# Fitting an antibody Fv to a YdhG-like protein

A protein surface rich in charged and polar groups is already well served by water, so a binder must replace the hydrogen bonds it displaces while finding nonpolar surface to bury. This was the problem posed by a site built largely of loops and helix on a bacterial YdhG-like domain-containing protein. All structures and binding effects described here were predicted, and none was measured.

Target sequence: MNSLNPEVTIFLDSLNHPLRFEIQLLREIILGSSKGLNENIKWNGPNYTFQDADRITMKIQPPKQIQLIFHRGAKKLEQPKQKLIQTDSKLLVWKENDRAIAGFKNMEDIKAAQEELKEIVIKWIEQSSE

Starting Fv: VH: QVQLQESGPGLVKPSETLSLTCTVSGFSISGESWHWVRQAPGKGLEWLGVIRRSGSTKYNTPFTSRLTISVDTSKNQFSLKLSSVTAADTAVYYCARGDGIGLGHWGQGTLVTVSS VL: EIVLTQSPDFQSVTPKEKVTITCRASQSKGVLIHWYQQKPDQSPKLLIKHDDLLESGIPSRFSGSGSGTDFTLTINSLEAEDAATYYCQQGNKFRSTFGQGTKLEIK

Predicted starting complex, target first:
Amino acid sequence: MNSLNPEVTIFLDSLNHPLRFEIQLLREIILGSSKGLNENIKWNGPNYTFQDADRITMKIQPPKQIQLIFHRGAKKLEQPKQKLIQTDSKLLVWKENDRAIAGFKNMEDIKAAQEELKEIVIKWIEQSSE
Amino acid sequence: QVQLQESGPGLVKPSETLSLTCTVSGFSISGESWHWVRQAPGKGLEWLGVIRRSGSTKYNTPFTSRLTISVDTSKNQFSLKLSSVTAADTAVYYCARGDGIGLGHWGQGTLVTVSS
Amino acid sequence: EIVLTQSPDFQSVTPKEKVTITCRASQSKGVLIHWYQQKPDQSPKLLIKHDDLLESGIPSRFSGSGSGTDFTLTINSLEAEDAATYYCQQGNKFRSTFGQGTKLEIK
């Protein structure tokens, strides 16, 4: 049971963010990817957990774009020898083998990437499980 | 394209150690989690344990003192050792590839009989 | 330990009928259900993962649902080849458990 968290909705509504509709669609795509995902607020934005571990954080400031940060939480872990997921997707900019970023500037970018993003989210939570 | 195959002796004497190897092809063993599951004749599936990407293991509680799962990355294999076996350990043993929490690829299974 | 209890243990079914198999978990926290089909003398095959995600290559007549502690596998319009034993499974914190199985027989 992974519905939009009302506390995150209230938080977002209070910001008057220029990309509020884009944020909403991204929340729906992420939570709709797996019943195992949950949403809270961390690092001043929407944050997504799988089995109580932080996995995806939405960076919403500065407000010119929305970035999804794929990671394994705040604690530094031993780096894997290869990227956590294998994908041909060009959505991800890799910072480390266990850290990648997808940026979105408008609704059109998000809609075009929706199915690809779902696949990435599922692979990430499966392969980042510890 | 991913294939798993169990190998090892089909007959083990009571009190000895059951030893099986799973050979993985079509995928690097260092990138996933690797499980052993068994099924006694006419019975359901029983999860035995897992070795994860990090090398850490988790074992089903009844097997904690008898079970060892290990990996040999140079051979792309992972192994099961179950010590002090009895007739109750007679089962088909499966190796399986996990992608987090689901088991998407399975070996064919190998029957191990514990009998004197 | 998270115990999974399936119901029924056995079901005799007619082709083209809708079949429902249930799986009840001993807790709701951390549970994500996967479903497997096993035919005689074969390895289990993953059908459904993450409660309701259909695995690639699995016919759309299979679906999963549920929340909390109660989960179902549904076969819409059963086919003869669906006669098998079905297992639910969860893997919270890499500690996996299986339900006891549900055997479906034709007629």
């Amino acid at each position: 049971m992974n519905s939009l968290n009302p506390e995150v909705t209230i938080f977002l509504d209070s910001l008057n963010h220029p990309l509020r509709f884009e944020i909403q669609l991204l929340r729906e795509i992420i939570l709709g990817s797996s019943k195992g995902l949950n949403e809270n607020i961390k690092w001043n934005g929407p944050n997504y957990t799988f089995q109580d571990a932080d996995r995806i954080t939405m960076k919403i400031q500065p407000p010119k774009q929305i970035q999804l940060i794929f990671h394994r939480g705040a604690k530094k872990l031993e780096q894997p020898k290869q990227k956590l997921i294998q994908t041909d997707s060009k959505l991800l900019v890799w910072k480390e083998n266990d850290r990648a970023i997808a940026g979105f500037k408008n609704m059109e970018d998000i809609k075009a990437a929706q199915e690809e993003l779902k696949e990435i989210v599922i692979k990430w939570i499966e392969q980042s499980s510890e | 394209q991913v294939q798993l195959q169990e190998s090892g002796p089909g007959l083990v004497k009571p009190s000895e150690t059951l030893s099986l190897t799973c050979t993985v092809s079509g995928f690097s063993i260092s990138g996933e989690s690797w499980h052993w599951v068994r099924q006694a004749p006419g019975k359901g599936l029983e999860w035995l344990g897992v070795i994860r990407r990090s090398g850490s293991t988790k074992y089903n509680t009844p097997f904690t003192s008898r079970l060892t799962i290990s990996v040999d990355t140079s051979k792309n294999q992972f192994s099961l050792k179950l010590s002090s076996v009895t007739a109750a350990d007679t089962a088909v043993y499966y190796c399986a590839r996990g992608d987090g929490i689901g088991l998407g690829h399975w070996g064919q299974g190998t029957l191990v009989t514990v009998s004197s | 330990e998270i115990v999974l209890t399936q119901s029924p243990d056995f079901q005799s079914v007619t082709p083209k009928e809708k079949v429902t198999i249930t799986c009840r978990a001993s807790q709701s926290k951390g549970v994500l259900i996967h479903w497997y089909q096993q035919k005689p003398d074969q390895s289990p095959k993953l059908l459904i993962k993450h409660d309701d995600l259909l695995e690639s290559g699995i016919p759309s007549r299979f679906s999963g649902s549920g929340s909390g502690t109660d989960f179902t596998l549904t076969i819409n319009s059963l086919e003869a080849e669906d006669a098998a034993t079905y297992y639910c499974q969860q893997g919270n914190k890499f500690r996996s458990t299986f339900g006891q199985g549900t055997k479906l027989e034709i007629k």

Residues are numbered sequentially along each chain rather than by an antibody convention. Each variant was made from, and compared with, the current lead, initially the starting Fv.

## Variant 1

For light-chain D51->V + G91->F + F94->G, the predicted consequence was much weaker binding. In CDR-L3, F91 made a backbone hydrogen bond to target Q51, but G94 lacked the ring that had rested against target S129 and E130. Light-chain V51 still touched target K35. The Fv shifted, and heavy-chain E32 and R53 lost their hydrogen bonds to target Q127, with R53 moving to target Q82 and K83. No single mutation could be blamed.

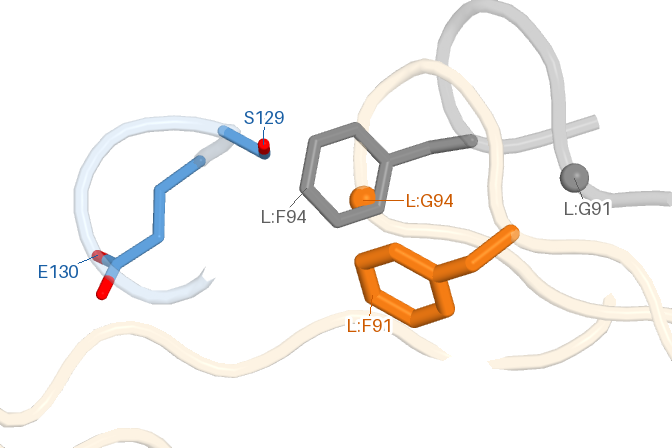
Light-chain F94->G + G91->F near target S129 and E130, with old side chains gray, new ones orange and target residues blue. The close-ups each come from a single predicted structure, whose polar contacts are dashed; the text counts only contacts that most of the models share.

## Variant 2

The heavy-chain R52->K + light-chain K49->V variant was predicted to engage the target far less strongly than the current lead, and could not be placed reliably. The CDR-H2 arginine had hydrogen-bonded to the backbone of target E130, and the framework lysine had formed a salt bridge with target E126. Valine cannot pair with a carboxylate and lysine lacks arginine's broad guanidinium group, so either change may have mattered.

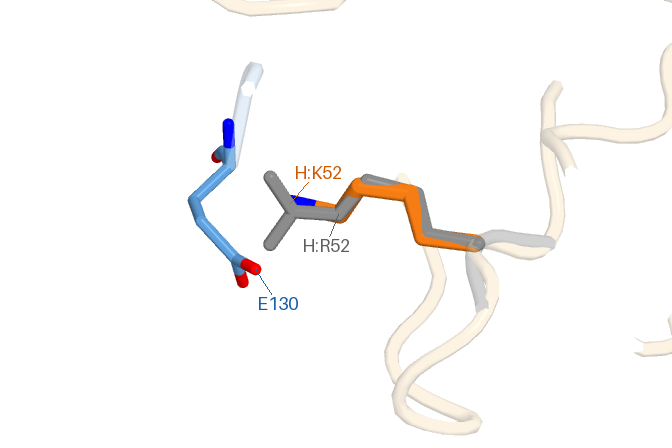
Heavy-chain R52->K near target E130, superimposed on the current lead's pose.

## Variant 3

Introducing heavy-chain S54->K + light-chain N92->Q + K93->L gave much looser computed binding. Heavy-chain S54 had only grazed target E130, and in CDR-L3, K93 had brushed target Q51 while N92 had no consistent partner. These marginal contacts did not explain the loss, and the new binding geometry was uncertain.

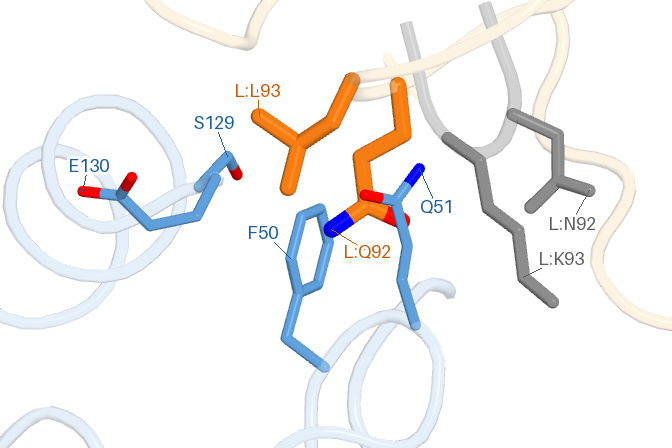
Light-chain K93->L + N92->Q superimposed on the current lead's pose, with target F50, Q51, S129 and E130.

## Variant 4

The effect of light-chain D51->V alone was a large reduction in predicted engagement, with no dependable model of the complex. This CDR-L2 aspartate had lain against target K35, so its negative charge may have complemented the lysine. The starting Fv remained the current lead.

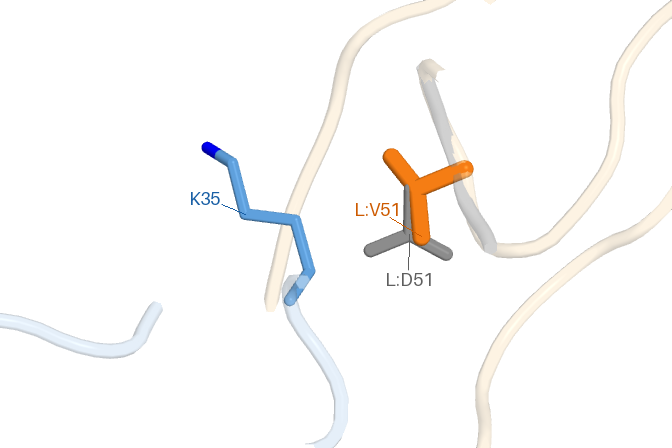
Light-chain D51->V beside target K35, overlaid on the current lead's pose.

## Variant 5

With heavy-chain D99->L + light-chain D51->V + F94->G, the complex was predicted to form more readily. In CDR-H3, D99 had held a negative charge close to target E126, whereas neutral L99 lay against E126 and Q127. Light-chain V51 stayed beside target K35, and light-chain G94 made no lasting contact. Hydrogen bonds from heavy-chain E32 and G100 to the target were lost.

Relief of charge repulsion was the likeliest explanation, since both light-chain mutations had appeared in poorer variants, but the leucine was never tested alone. All three mutations were carried forward.

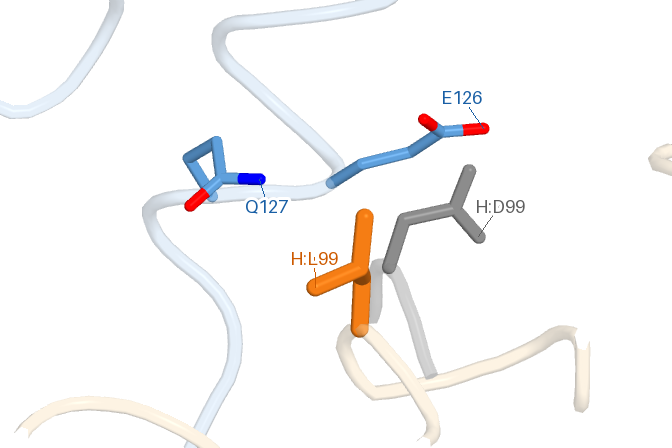
Heavy-chain D99->L with target E126 and Q127.

## Variant 6

Introduced into the current lead, heavy-chain G102->T improved predicted binding and was retained. The CDR-H3 glycine had made no regular contact, but threonine lay against target E126 and hydrogen-bonded to it through both backbone and side chain. A small hydroxyl donor plausibly suited that carboxylate. The Fv also moved, adding a hydrogen bond from heavy-chain S56 to target E130 and a salt bridge from light-chain K29 to target D52.

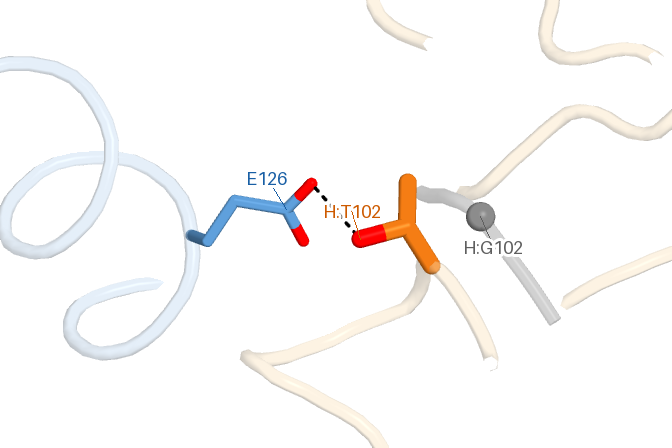
Heavy-chain G102->T with target E126.

## Variant 7

For light-chain K29->N + K93->N, modelled binding worsened greatly. Neither asparagine held on to the target, so the CDR-L1 salt bridge to target D52 disappeared, as did a faint CDR-L3 contact with target Q51. The salt bridge was probably the greater loss, although the mutations were not separated.

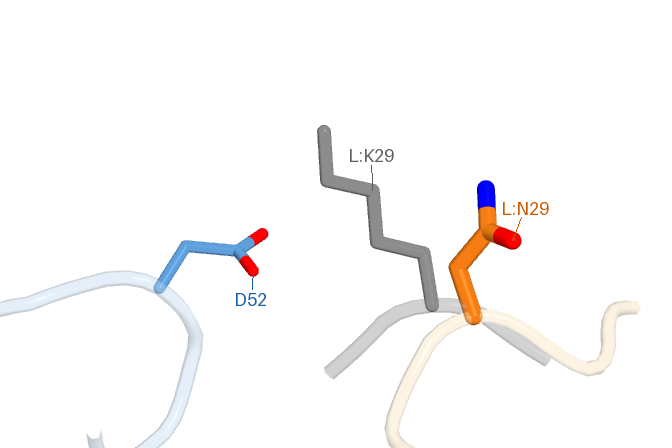
Light-chain K29->N with target D52.

## Variant 8

The light-chain S96->F variant was predicted to engage the target more strongly, and became the current lead. Neither residue at this CDR-L3 position made sustained contact with the target. Elsewhere, heavy-chain I101 settled against target E126, while hydrogen bonds from heavy-chain S56 and light-chain G91 lapsed. The benefit was presumably indirect, perhaps arising from the ring supporting neighbouring loops.

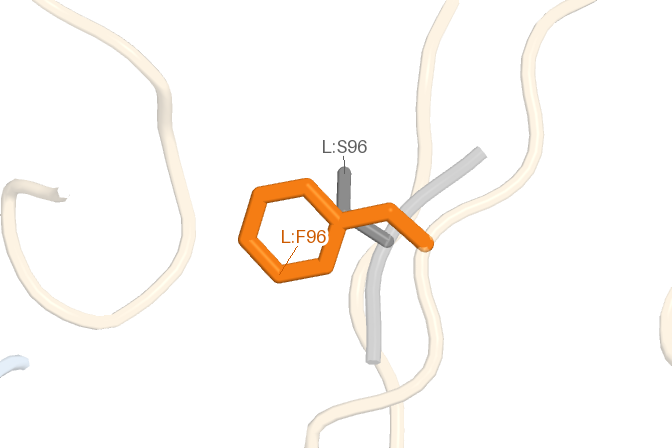
Light-chain S96->F, with no target residue near enough to be shown.

## Variant 9

Introducing heavy-chain R52->L + light-chain G30->P + L32->K gave far looser predicted binding and no trustworthy placement. In CDR-L1, G30 had made a backbone hydrogen bond to target Q51, and L32 had covered target K35, G36 and F50. Proline restricts the backbone and lacks an amide hydrogen, while lysine could repel target K35. The heavy-chain arginine that touched target E130 was also gone, so any of these changes could have contributed.

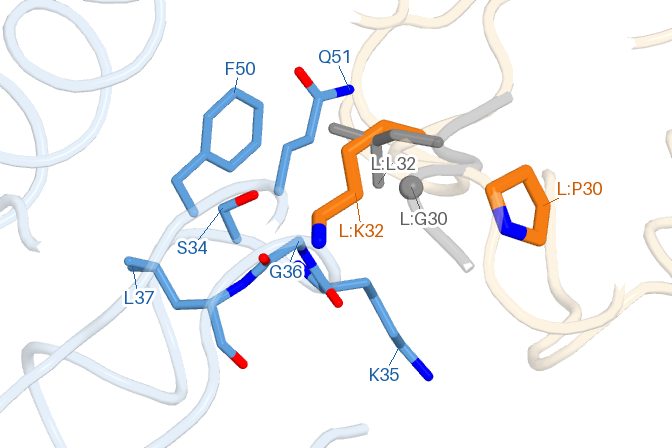
Light-chain L32->K + G30->P overlaid on the current lead's pose, near target K35, G36, F50 and Q51.

## Variant 10

Heavy-chain G31->V left predicted engagement comparable to that of the current lead and was not kept. Valine turned a glancing CDR-H1 contact with target Q82 into closer packing, but nonpolar surface against this polar loop residue apparently offered little.

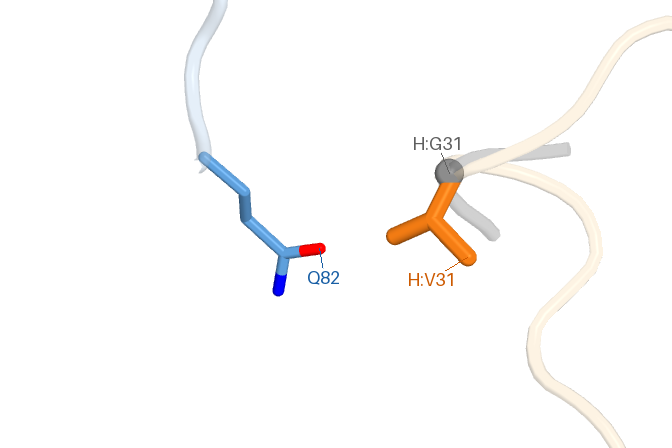
Heavy-chain G31->V with target Q82.

## Variant 11

With light-chain G30->N + G91->F, the complex was expected to form more readily, and both mutations were carried forward. Light-chain N30 preserved the backbone hydrogen bond to target Q51, leaned against that residue and hydrogen-bonded to target D52. Light-chain F91 replaced a faint contact with target Q51 by a backbone hydrogen bond and reached target S129 and E130. The backbone of heavy-chain L99 also bonded to target Q127.

Both side chains seemed to fill space left by glycine, but their contributions were not separated. The phenylalanine had also appeared in variant 1, so it did not guarantee a gain.

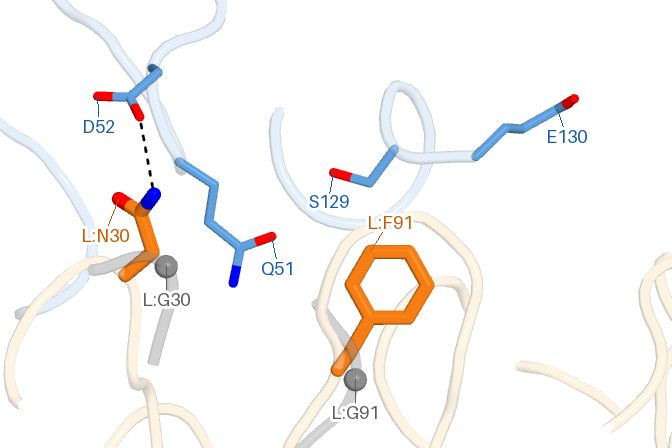
Light-chain G30->N + G91->F with target Q51, D52, S129 and E130.

## Variant 12

Introduced into the current lead, light-chain L32->Y was a setback for predicted binding. Tyrosine maintained the contacts with target K35 and G36 but lost the one with target F50, although light-chain H50 now touched target I122. Branched leucine probably fitted this patch better than a longer, flat ring with a polar tip.

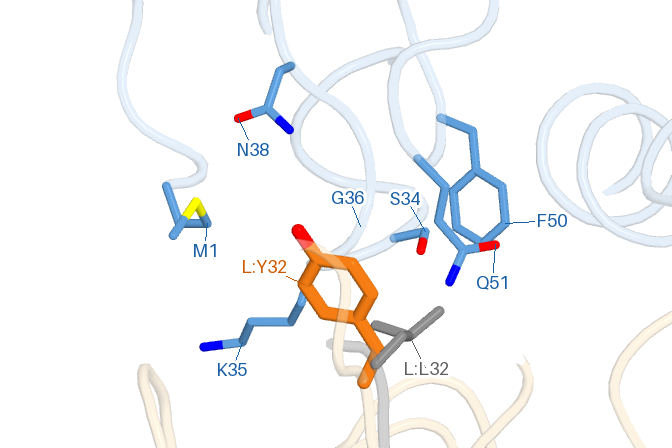
Light-chain L32->Y among target residues including K35, G36 and F50.

## Variant 13

For light-chain N92->H, computed binding held about level, and the current lead was unchanged. Asparagine and histidine alike only skimmed target Q51, consistent with a position at the edge of the interface.

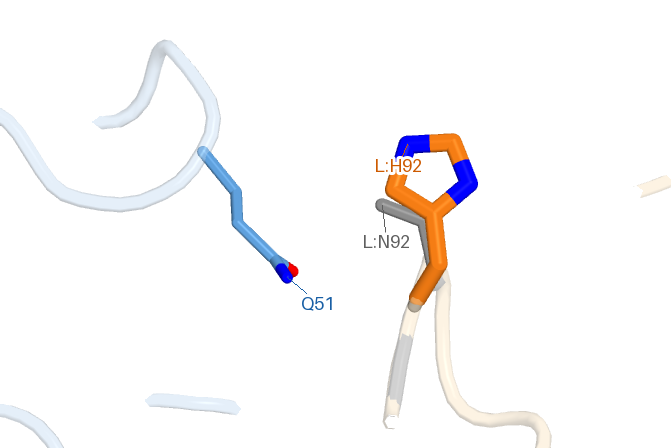
Light-chain N92->H with target Q51.

## Variant 14

The heavy-chain I101->R + light-chain F91->T variant was predicted to engage the target far less strongly. The CDR-H3 arginine retained isoleucine's contacts with target F50 and E126 and added hydrogen bonds to target Q51 and S129. Threonine kept the backbone bond to target Q51 but no longer covered S129 and E130, and heavy-chain L99 lost its bond to target Q127. Removing the ring, or placing a charge against target F50, may have outweighed the new hydrogen bonds.

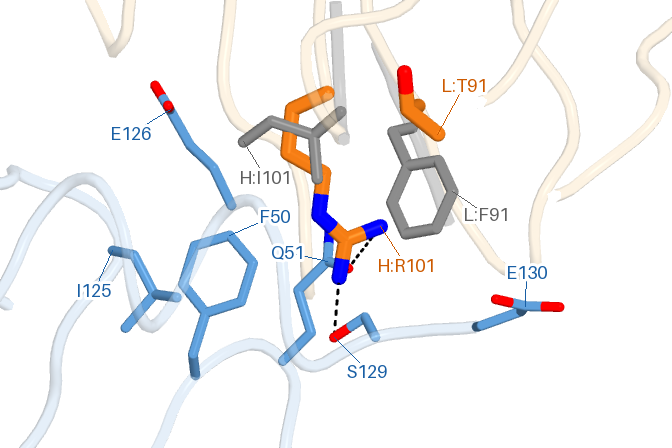
Heavy-chain I101->R + light-chain F91->T with target F50, Q51, E126, S129 and E130.

## Variant 15

Introducing light-chain H50->Y + G94->S gave much looser modelled binding, with the orientation left unresolved. In CDR-L2, H50 had nestled against target S34, I125 and E126, hydrogen-bonding to the serine and glutamate. Light-chain G94 had scarcely reached target E130, so a poor fit of the larger tyrosine was the more plausible, though unproven, cause.

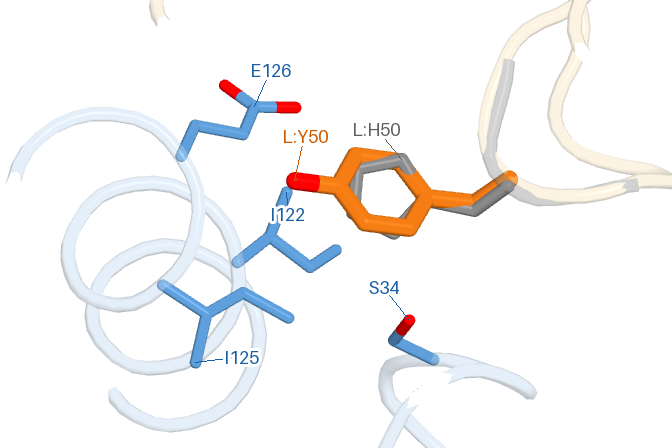
Light-chain H50->Y superimposed on the current lead's pose, with target S34, I122, I125 and E126.

## Variant 16

Light-chain N92->L + G94->H had little effect on predicted engagement, and neither mutation was kept. Slight contacts became fuller ones, leucine with target Q51 and histidine with target E130. Heavy-chain R53 gained a salt bridge to that glutamate while light-chain F91 lost contact with it, so gains and losses may have cancelled.

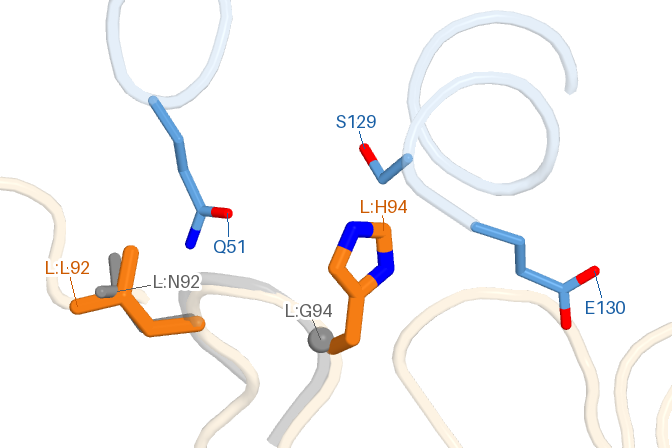
Light-chain G94->H + N92->L with target Q51, S129 and E130.

## Variant 17

With light-chain H50->V + F91->Y + N92->L, the complex was predicted to form much less readily. Valine touched target K35 but gave up histidine's contacts with target S34, I125 and E126, including the hydrogen bonds. Tyrosine still engaged target Q51 and S129 and bonded to the E130 backbone, while leucine lay against Q51 as in variant 16. Suspicion again fell on the loss of histidine, although it was not isolated.

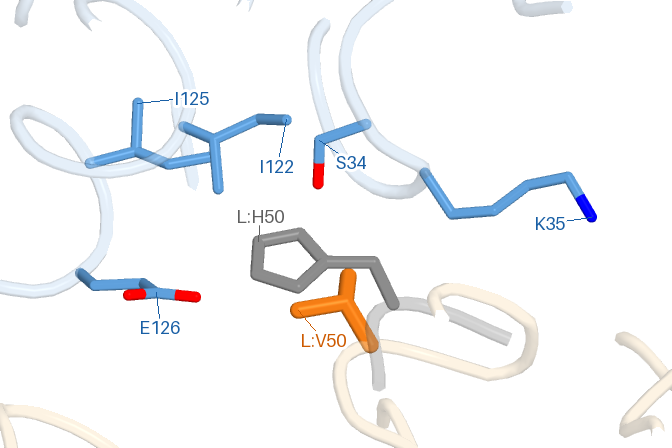
Light-chain H50->V with target S34, K35, I122, I125 and E126.

## What this target asked of a binder

Variant 11 was the best overall, with far better predicted binding than the starting Fv and a confidently modelled interface. It carried heavy-chain D99->L + G102->T and light-chain G30->N + D51->V + G91->F + F94->G + S96->F.

Final Fv: VH: QVQLQESGPGLVKPSETLSLTCTVSGFSISGESWHWVRQAPGKGLEWLGVIRRSGSTKYNTPFTSRLTISVDTSKNQFSLKLSSVTAADTAVYYCARGLGITLGHWGQGTLVTVSS VL: EIVLTQSPDFQSVTPKEKVTITCRASQSKNVLIHWYQQKPDQSPKLLIKHVDLLESGIPSRFSGSGSGTDFTLTINSLEAEDAATYYCQQFNKGRFTFGQGTKLEIK

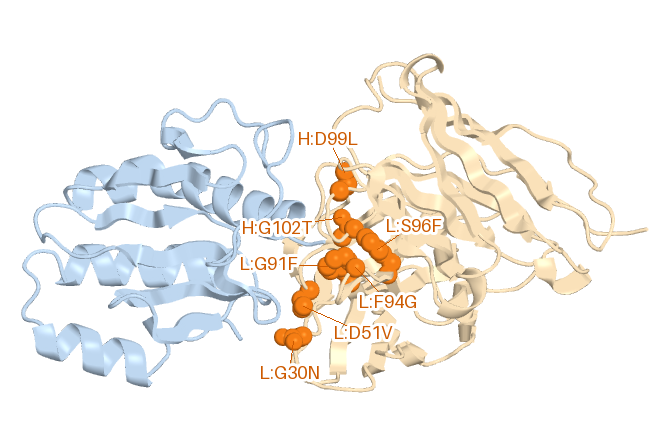
The whole final complex, with the target pale blue, the Fv pale orange and side chains that differ from the start as orange spheres.

Around target E126, the predictions favoured positive charge and hydrogen-bond donors, supplied by light-chain K49 and H50, together with uncharged heavy-chain L99 and I101. Heavy-chain T102 also helped, although its bonds to target E126 were not among the main contacts of the final model.

Near target K35 and F50, they favoured aliphatic light-chain L32, with acidic light-chain D52 pairing with the lysine and light-chain L53 covering target I122 nearby. Target Q51 and D52 were met by basic K29 and polar N30 of the light chain. Toward the target's C terminus, aromatic light-chain F91 and heavy-chain R52 and R53 completed the interface, while light-chain F96 appeared to help indirectly.

The predictions argued against an acid beside target E126, a tyrosine at light-chain position 32, and combinations that removed light-chain K29, K49 or H50 or heavy-chain R52. Extra contact at heavy-chain position 31 or light-chain positions 92 and 94 brought no clear predicted gain.